The target was the dUTPase of Salinicoccus roseus, an enzyme that hydrolyzes dUTP. Its site was a largely helical surface where nonpolar side chains lay among polar and acidic ones.

Target sequence: MVQGGKEMINSTLTLSRPAINWLLKMQKKLDLEIKKKKDITNREWKEEFTAKHSLAINIEVSEFINECHDLWKYWKNKPVNKERILDEAIDVLHFIMLHWIKLNGKGETLWNTHRLYAEGVADLPVDDVALEQLQNHDDIAMKLAILLKVLEHYGFTEQDIIEQYKRKNAINFERLEEGY

The starting design was a 64-residue minibinder that met this surface with its first and third helices: RLSHQEMMFEFLRKGAEKLAVDRRDSPDPELYRRFEEALAAFEANPNDARKDELRRLAVEVLEQ

This is the structural model for those sequences.
Amino acid sequence: MVQGGKEMINSTLTLSRPAINWLLKMQKKLDLEIKKKKDITNREWKEEFTAKHSLAINIEVSEFINECHDLWKYWKNKPVNKERILDEAIDVLHFIMLHWIKLNGKGETLWNTHRLYAEGVADLPVDDVALEQLQNHDDIAMKLAILLKVLEHYGFTEQDIIEQYKRKNAINFERLEEGY
Amino acid sequence: RLSHQEMMFEFLRKGAEKLAVDRRDSPDPELYRRFEEALAAFEANPNDARKDELRRLAVEVLEQ
């Protein structure tokens, strides 16, 4: 029996076009609800929150790297927690989408650009250098490609990512509804 | 060993080289020719301007 589908599978994990467009749609909804709930104007969001959003993505990437401690934290003997790794990756993904939206980026462009970079990083070993590269690149599509490279290393799929995103996204909207 | 910028250039170069092979039969041969010229220029002398031009053209090839 021939497994023709395997011969068509790309060398590294990417998100599908529907997934990219859906994630951007959900992030736009979340950003709108936050702006409304916190009485933030579109001008303030665009012009006065740049440092806050830059800090946020850097912090979330650092928290993700901290969960991937088997790749760099040579003095720690505890095994990694894969559930925590995926959970922190969703926080990074939220800010990747936020930054792309602030650039007025199109879903088609993000989908194609991250696929271009996924081919570029196909041979990148997932180690402390890969984590450092995730932190250091300002290019949002490159951050997405490297994040997915690291998640693939831990055995995660697009389905795992989307399912975890749905769980966290539901919690985020519940918290906004409560007014906390 | 490689700097942050050198790694970025390497990632783009590898992706663009793969794209050049995959899209030889582009429905827009003039766009493909411009993309190949940008790739060759980038490979000959990598810099930020050539990086930006190559990325732009590569994305256009992908979007066609």

All structures were computed models, and all binding outcomes were predictions drawn from them, not measurements.

With p.Lys14Leu and p.Lys18Thr in helix 1, the first mutant was predicted to fall far short of the starting design, the initial running best. The lysines had rested against target Gly120 and Glu119, respectively. Losing positive charge near an acidic residue may have hurt, but the mutant could not be placed reliably, and neither swap was tested alone.

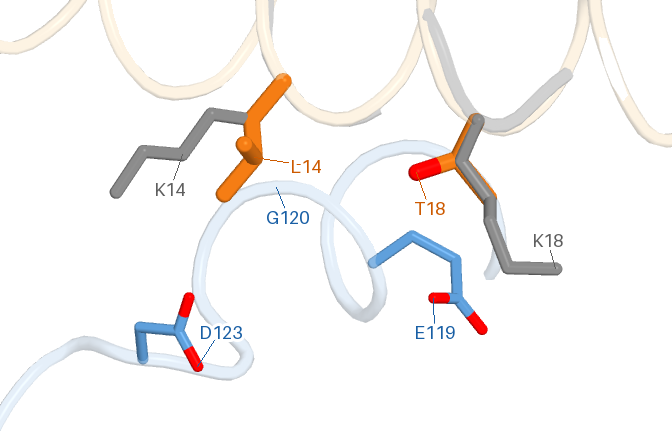
Swaps p.Lys14Leu and p.Lys18Thr overlaid on the earlier pose, with old side chains gray, new ones orange, and target Glu119, Gly120 and Asp123 blue. Only one of the repeated predictions is pictured each time, with dashes for its possible hydrogen bonds; the text counts only contacts that most of the models share.

The pair p.Lys14Asp and p.Val59Ala was modelled as strongly affinity-lowering. It reversed a charge beside target Gly120 and shortened the helix 3 side chain that had leaned on target Thr113. Either could have mattered, and no dependable binding arrangement emerged.

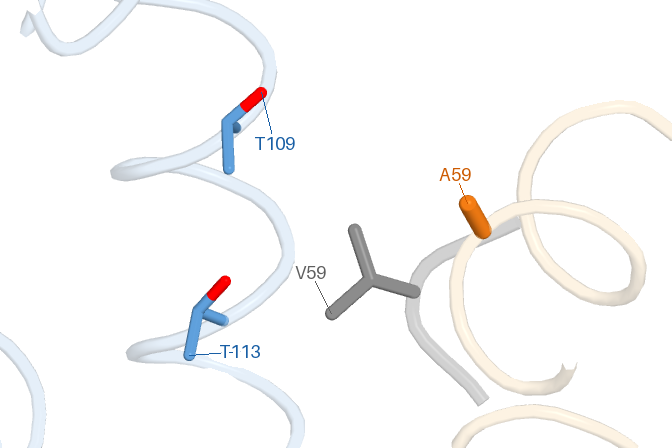
Swap p.Val59Ala overlaid on the earlier pose, near target Thr109 and Thr113.

Predicted affinity for p.His4Ser improved over the running best. Early in helix 1, the histidine had pressed against target Asn136, whereas serine only grazed Gln133, Asn136 and His137. A small polar group may have fitted this polar edge more easily than a ring. The swap was kept.

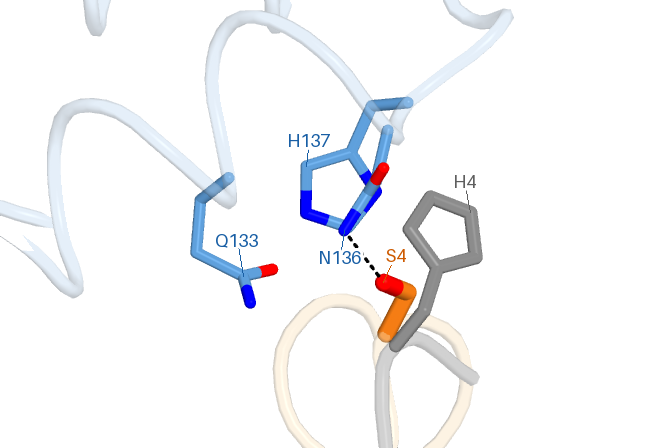
Swap p.His4Ser beside target Gln133, Asn136 and His137.

The p.Gly15Ala mutant was expected to bind far more weakly. The glycine, in helix 1, had lightly brushed target Met8, Leu116, Glu119 and Gly120. Alanine usually favors a helix, but here its methyl group may have obstructed close approach, though no reliable complex was obtained to confirm this.

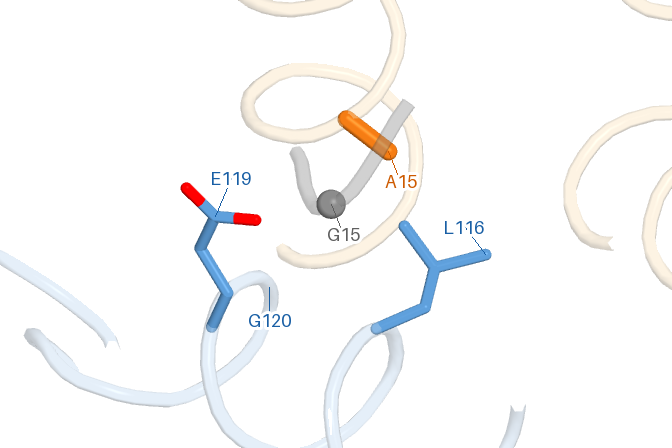
Swap p.Gly15Ala facing target Leu116, Glu119 and Gly120.

As a result of p.Arg23Ala and p.Arg55Glu, computed affinity increased. Binder position 23 gave up a marginal contact with target Lys6. In helix 3, Glu55 preserved the hydrogen bond to target Tyr117 and also packed against it, although a salt bridge with target Asp139 became a pairing of like charges. Elsewhere, binder Lys18 and Asp22 gained hydrogen bonds to the backbone of target Ile9, and Asp22 met target Met8. This hold on the target's N-terminal loop may have outweighed the repulsion, but neither swap could be credited alone. Both were carried forward.

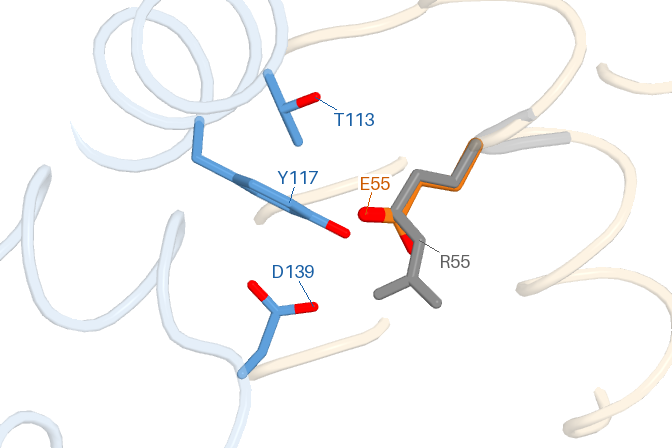
Swap p.Arg55Glu among target Thr113, Tyr117 and Asp139.

With p.Glu63Arg in place, the binder roughly matched the running best in predicted affinity. At the end of helix 3, glutamate had touched target Glu108 and Asn112 and hydrogen-bonded to Thr109. Arginine retained only the Glu108 contact, and hydrogen bonds from binder Ser4 and Asp22 lapsed. A more suitable charge beside Glu108 perhaps offset these losses. The swap was not adopted.

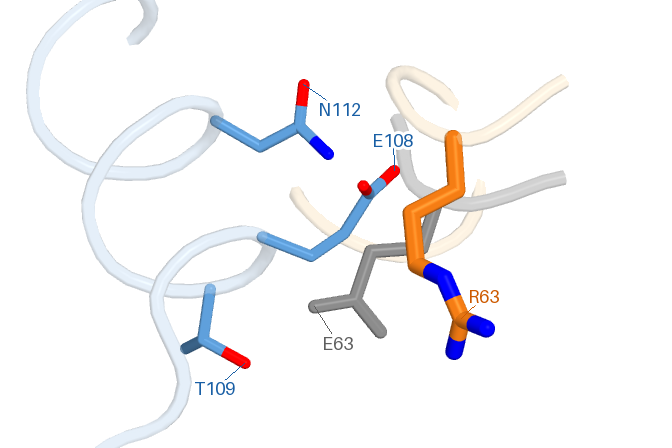
Swap p.Glu63Arg near target Glu108, Thr109 and Asn112.

The combination of p.Glu55Asp and p.Leu62Ile was predicted to be sharply affinity-lowering. The shorter Asp55 still hydrogen-bonded to target Tyr117 but no longer lay against it, while Ile62 stayed on target Asn112. Binder Lys18 released target Met8 and Ile9. A new salt bridge from binder Lys51 to target Asp139 apparently could not compensate.

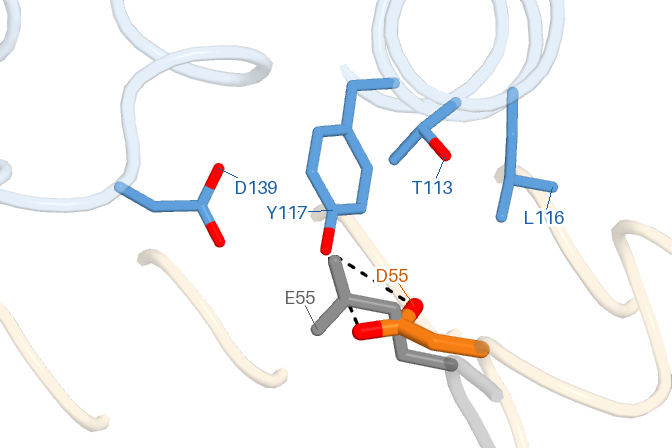
Swap p.Glu55Asp with target Thr113, Leu116, Tyr117 and Asp139.

For p.Phe11Met with p.Asp22Ala, modelled affinity was greatly diminished versus the running best. From helix 1, the phenyl ring had spanned target Gly120, Val121, Leu124, Gln133 and Met142; methionine reached only Val121, Leu124 and Met142. Ala22 lost the contacts with target Met8 and Ile9, having no side-chain acceptor for a hydrogen bond. Poorer coverage of the nonpolar patch and a looser hold on the loop were both plausible causes.

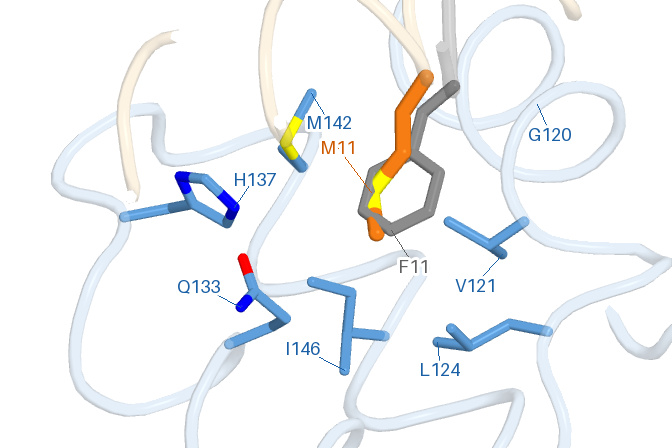
Swap p.Phe11Met amid target Gly120, Val121, Leu124, Gln133 and Met142.

The mutant carrying p.Leu19Lys and p.Ser26Gly was computed to bind much more weakly. Binder Leu19 had nestled against target Met8 and Leu116, while Ser26, in a loop, had no lasting partner. Placing a charge among nonpolar neighbors may have been costly, but the mutant's position was too uncertain to tell.

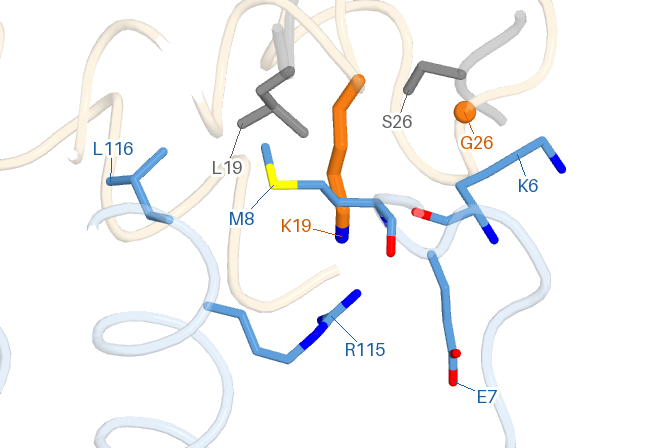
Swaps p.Leu19Lys and p.Ser26Gly overlaid on the earlier pose, near target Glu7, Met8 and Leu116.

Following p.Met7Arg and p.Leu62Ile, predicted affinity decreased steeply. Binder Arg7 still met target Gln133, and Ile62 touched target Leu116 as well as Asn112, so local contacts explained little. Farther away, binder Ser4, Lys18 and Leu19 each lost a contact. Both mutants containing Ile62 had fared badly, suggesting that a beta-branched residue suited this helical position poorly, though neither isolated it.

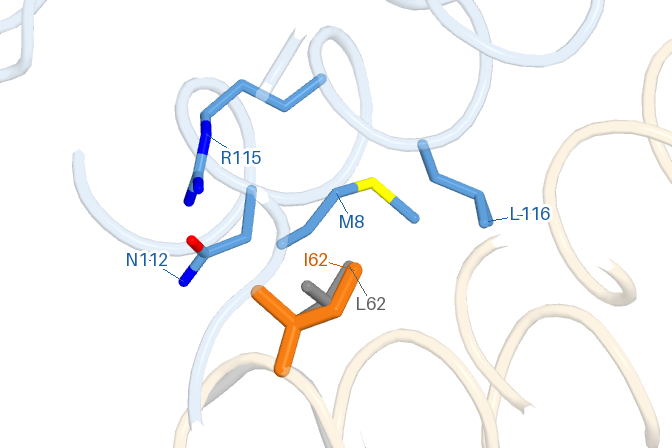
Swap p.Leu62Ile beside target Met8, Asn112 and Leu116.

With p.Pro27Glu, the binder was expected to perform about as well as the running best. The loop proline had made no persistent contact, and glutamate merely skimmed target Gln3 and Gly4, consistent with a peripheral position. Proline stayed.

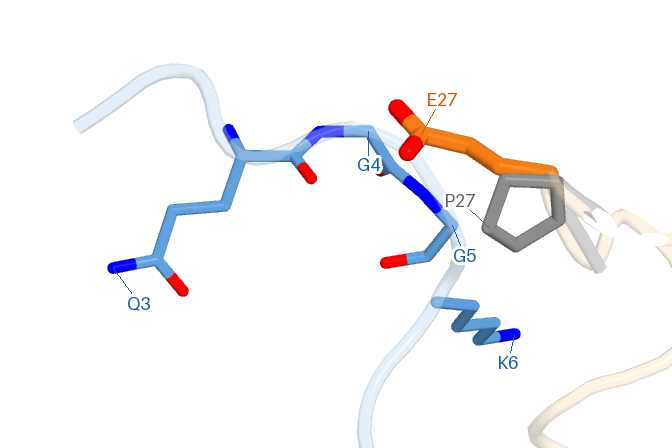
Swap p.Pro27Glu near target Gln3 and Gly4.

Together, p.Lys18Tyr and p.Glu63Asp were modelled as affinity-lowering. Tyr18 remained against target Glu119 but lost target Met8 and the hydrogen bond to Ile9, as though the rigid ring could not follow lysine's flexible path. Asp63 hydrogen-bonded to target Asn112 instead of Thr109 and brought its negative charge close to target Glu108. Either swap could have been responsible.

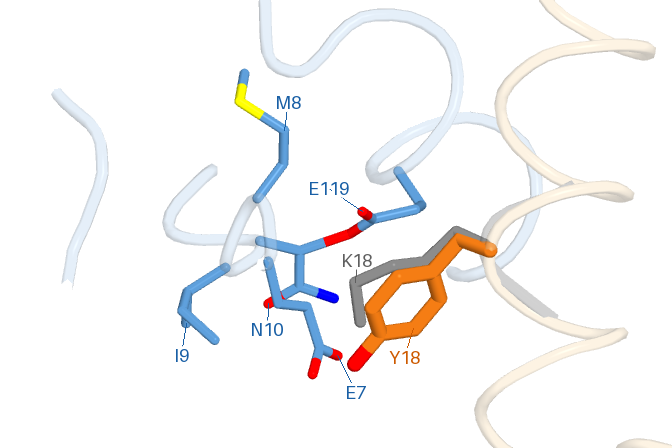
Swap p.Lys18Tyr with target Met8, Ile9 and Glu119.

Computed affinity for p.Ala16Trp with p.Glu63Tyr fell far below the running best. Binder Ala16 had just reached target Leu116, and Glu63 had hydrogen-bonded to target Thr109. The bulky aromatics may have been hard to accommodate, but no trustworthy placement showed their contacts.

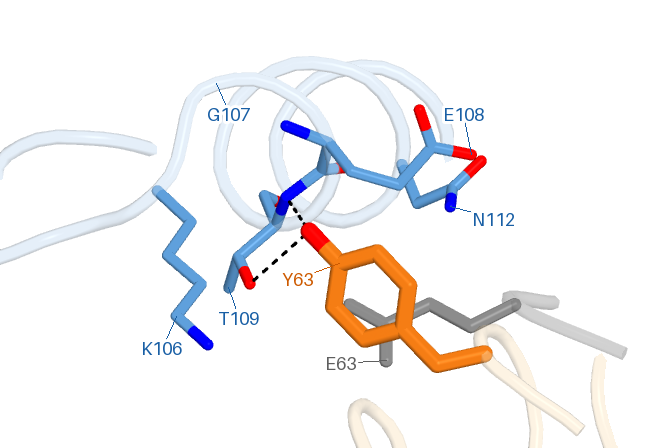
Swap p.Glu63Tyr beside target Glu108, Thr109 and Asn112.

The p.Leu12Ile mutant was predicted to bind more weakly. Both isomers sat against target Tyr117 from helix 1, so the contacts left the decline unexplained. Branching nearer the backbone may have altered the fit.

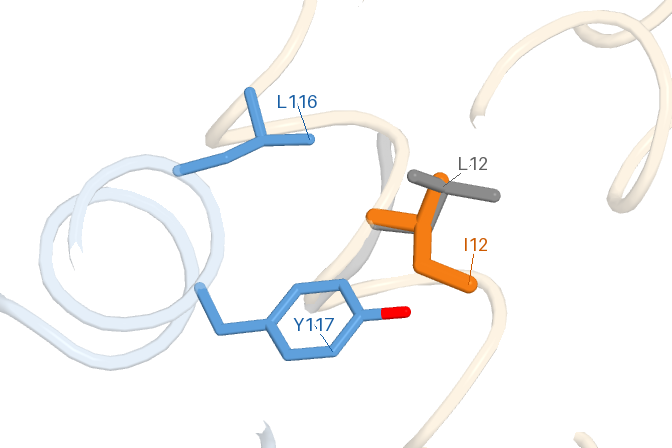
Swap p.Leu12Ile facing target Leu116 and Tyr117.

As a result of p.Met8Ala and p.Pro27Ala, modelled affinity rose. The binder's Met8, in helix 1, had contacted target Tyr117, Asp139 and Met142, whereas alanine kept only Met142. Binder Phe11 now reached Tyr117, perhaps using the vacated space. Ala27, like proline, had no stable partner, yet binder Ser26 gained a hydrogen bond to target Glu7, possibly because the loop was freer. The backbones of binder Leu62 and target Gly5 also formed a hydrogen bond. Both swaps entered the running best, their separate contributions unknown.

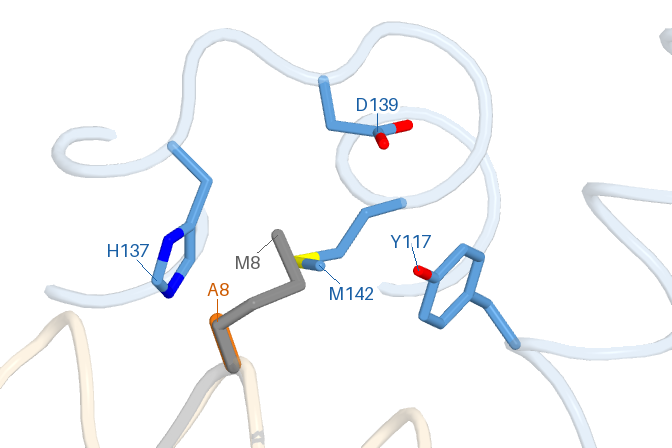
Swap p.Met8Ala among target Tyr117, Asp139 and Met142.

With p.Phe11Lys in place, the binder was predicted to underperform the running best by a wide margin. Lysine hydrogen-bonded to target Gln133 and His137 and reached Ile146, but lost Tyr117 and Leu124. The new bonds probably could not repay the loss of the ring and the cost of holding a charge in nonpolar surroundings.

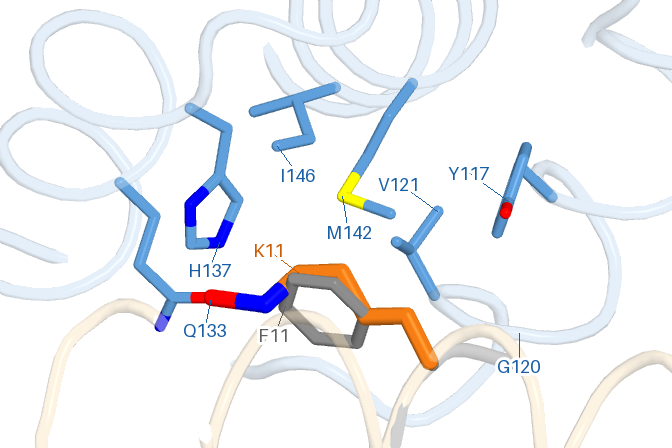
Swap p.Phe11Lys amid target Tyr117, Val121, Gln133, His137 and Ile146.

The best design overall combined p.His4Ser, p.Met8Ala, p.Arg23Ala, p.Pro27Ala and p.Arg55Glu. Its interface was modelled with confidence, and it was predicted to bind far better than the starting design.

Final sequence: RLSSQEMAFEFLRKGAEKLAVDARDSADPELYRRFEEALAAFEANPNDARKDELERLAVEVLEQ

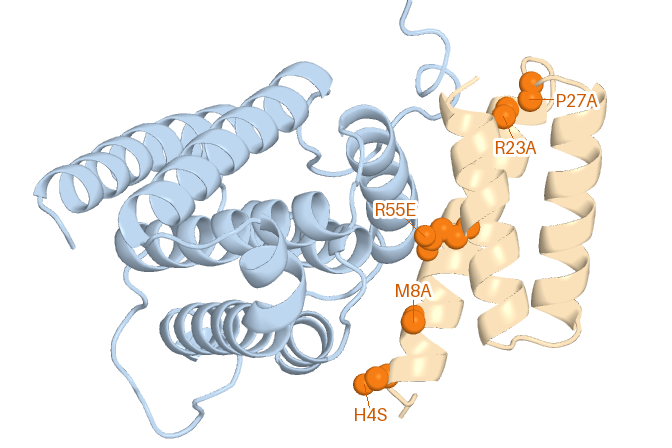
The final complex, with the target pale blue, the binder pale orange, and side chains that differ from the start as orange spheres.

The predictions favored a binder centered on aromatic Phe11, covering the target patch of Tyr117, Gly120, Val121, Leu124 and Met142. Around it, they preferred leucine at binder position 12, glycine at 15 and a small polar serine at 4. Evidence from paired swaps also supported a small residue at 8, lysine at 14, and flexible Lys18, nonpolar Leu19 and hydrogen-bonding Asp22 to hold target Met8 and Ile9. On helix 3, the favored design set Glu55 against target Tyr117, Val59 against Thr113 and Leu62 against Met8 and Asn112. Binder position 27 tolerated glutamate, and 63 tolerated arginine. The clearest things to avoid were lysine's charge at 11, added bulk at 15 and isoleucine at 12, with isoleucine at 62 also suspect.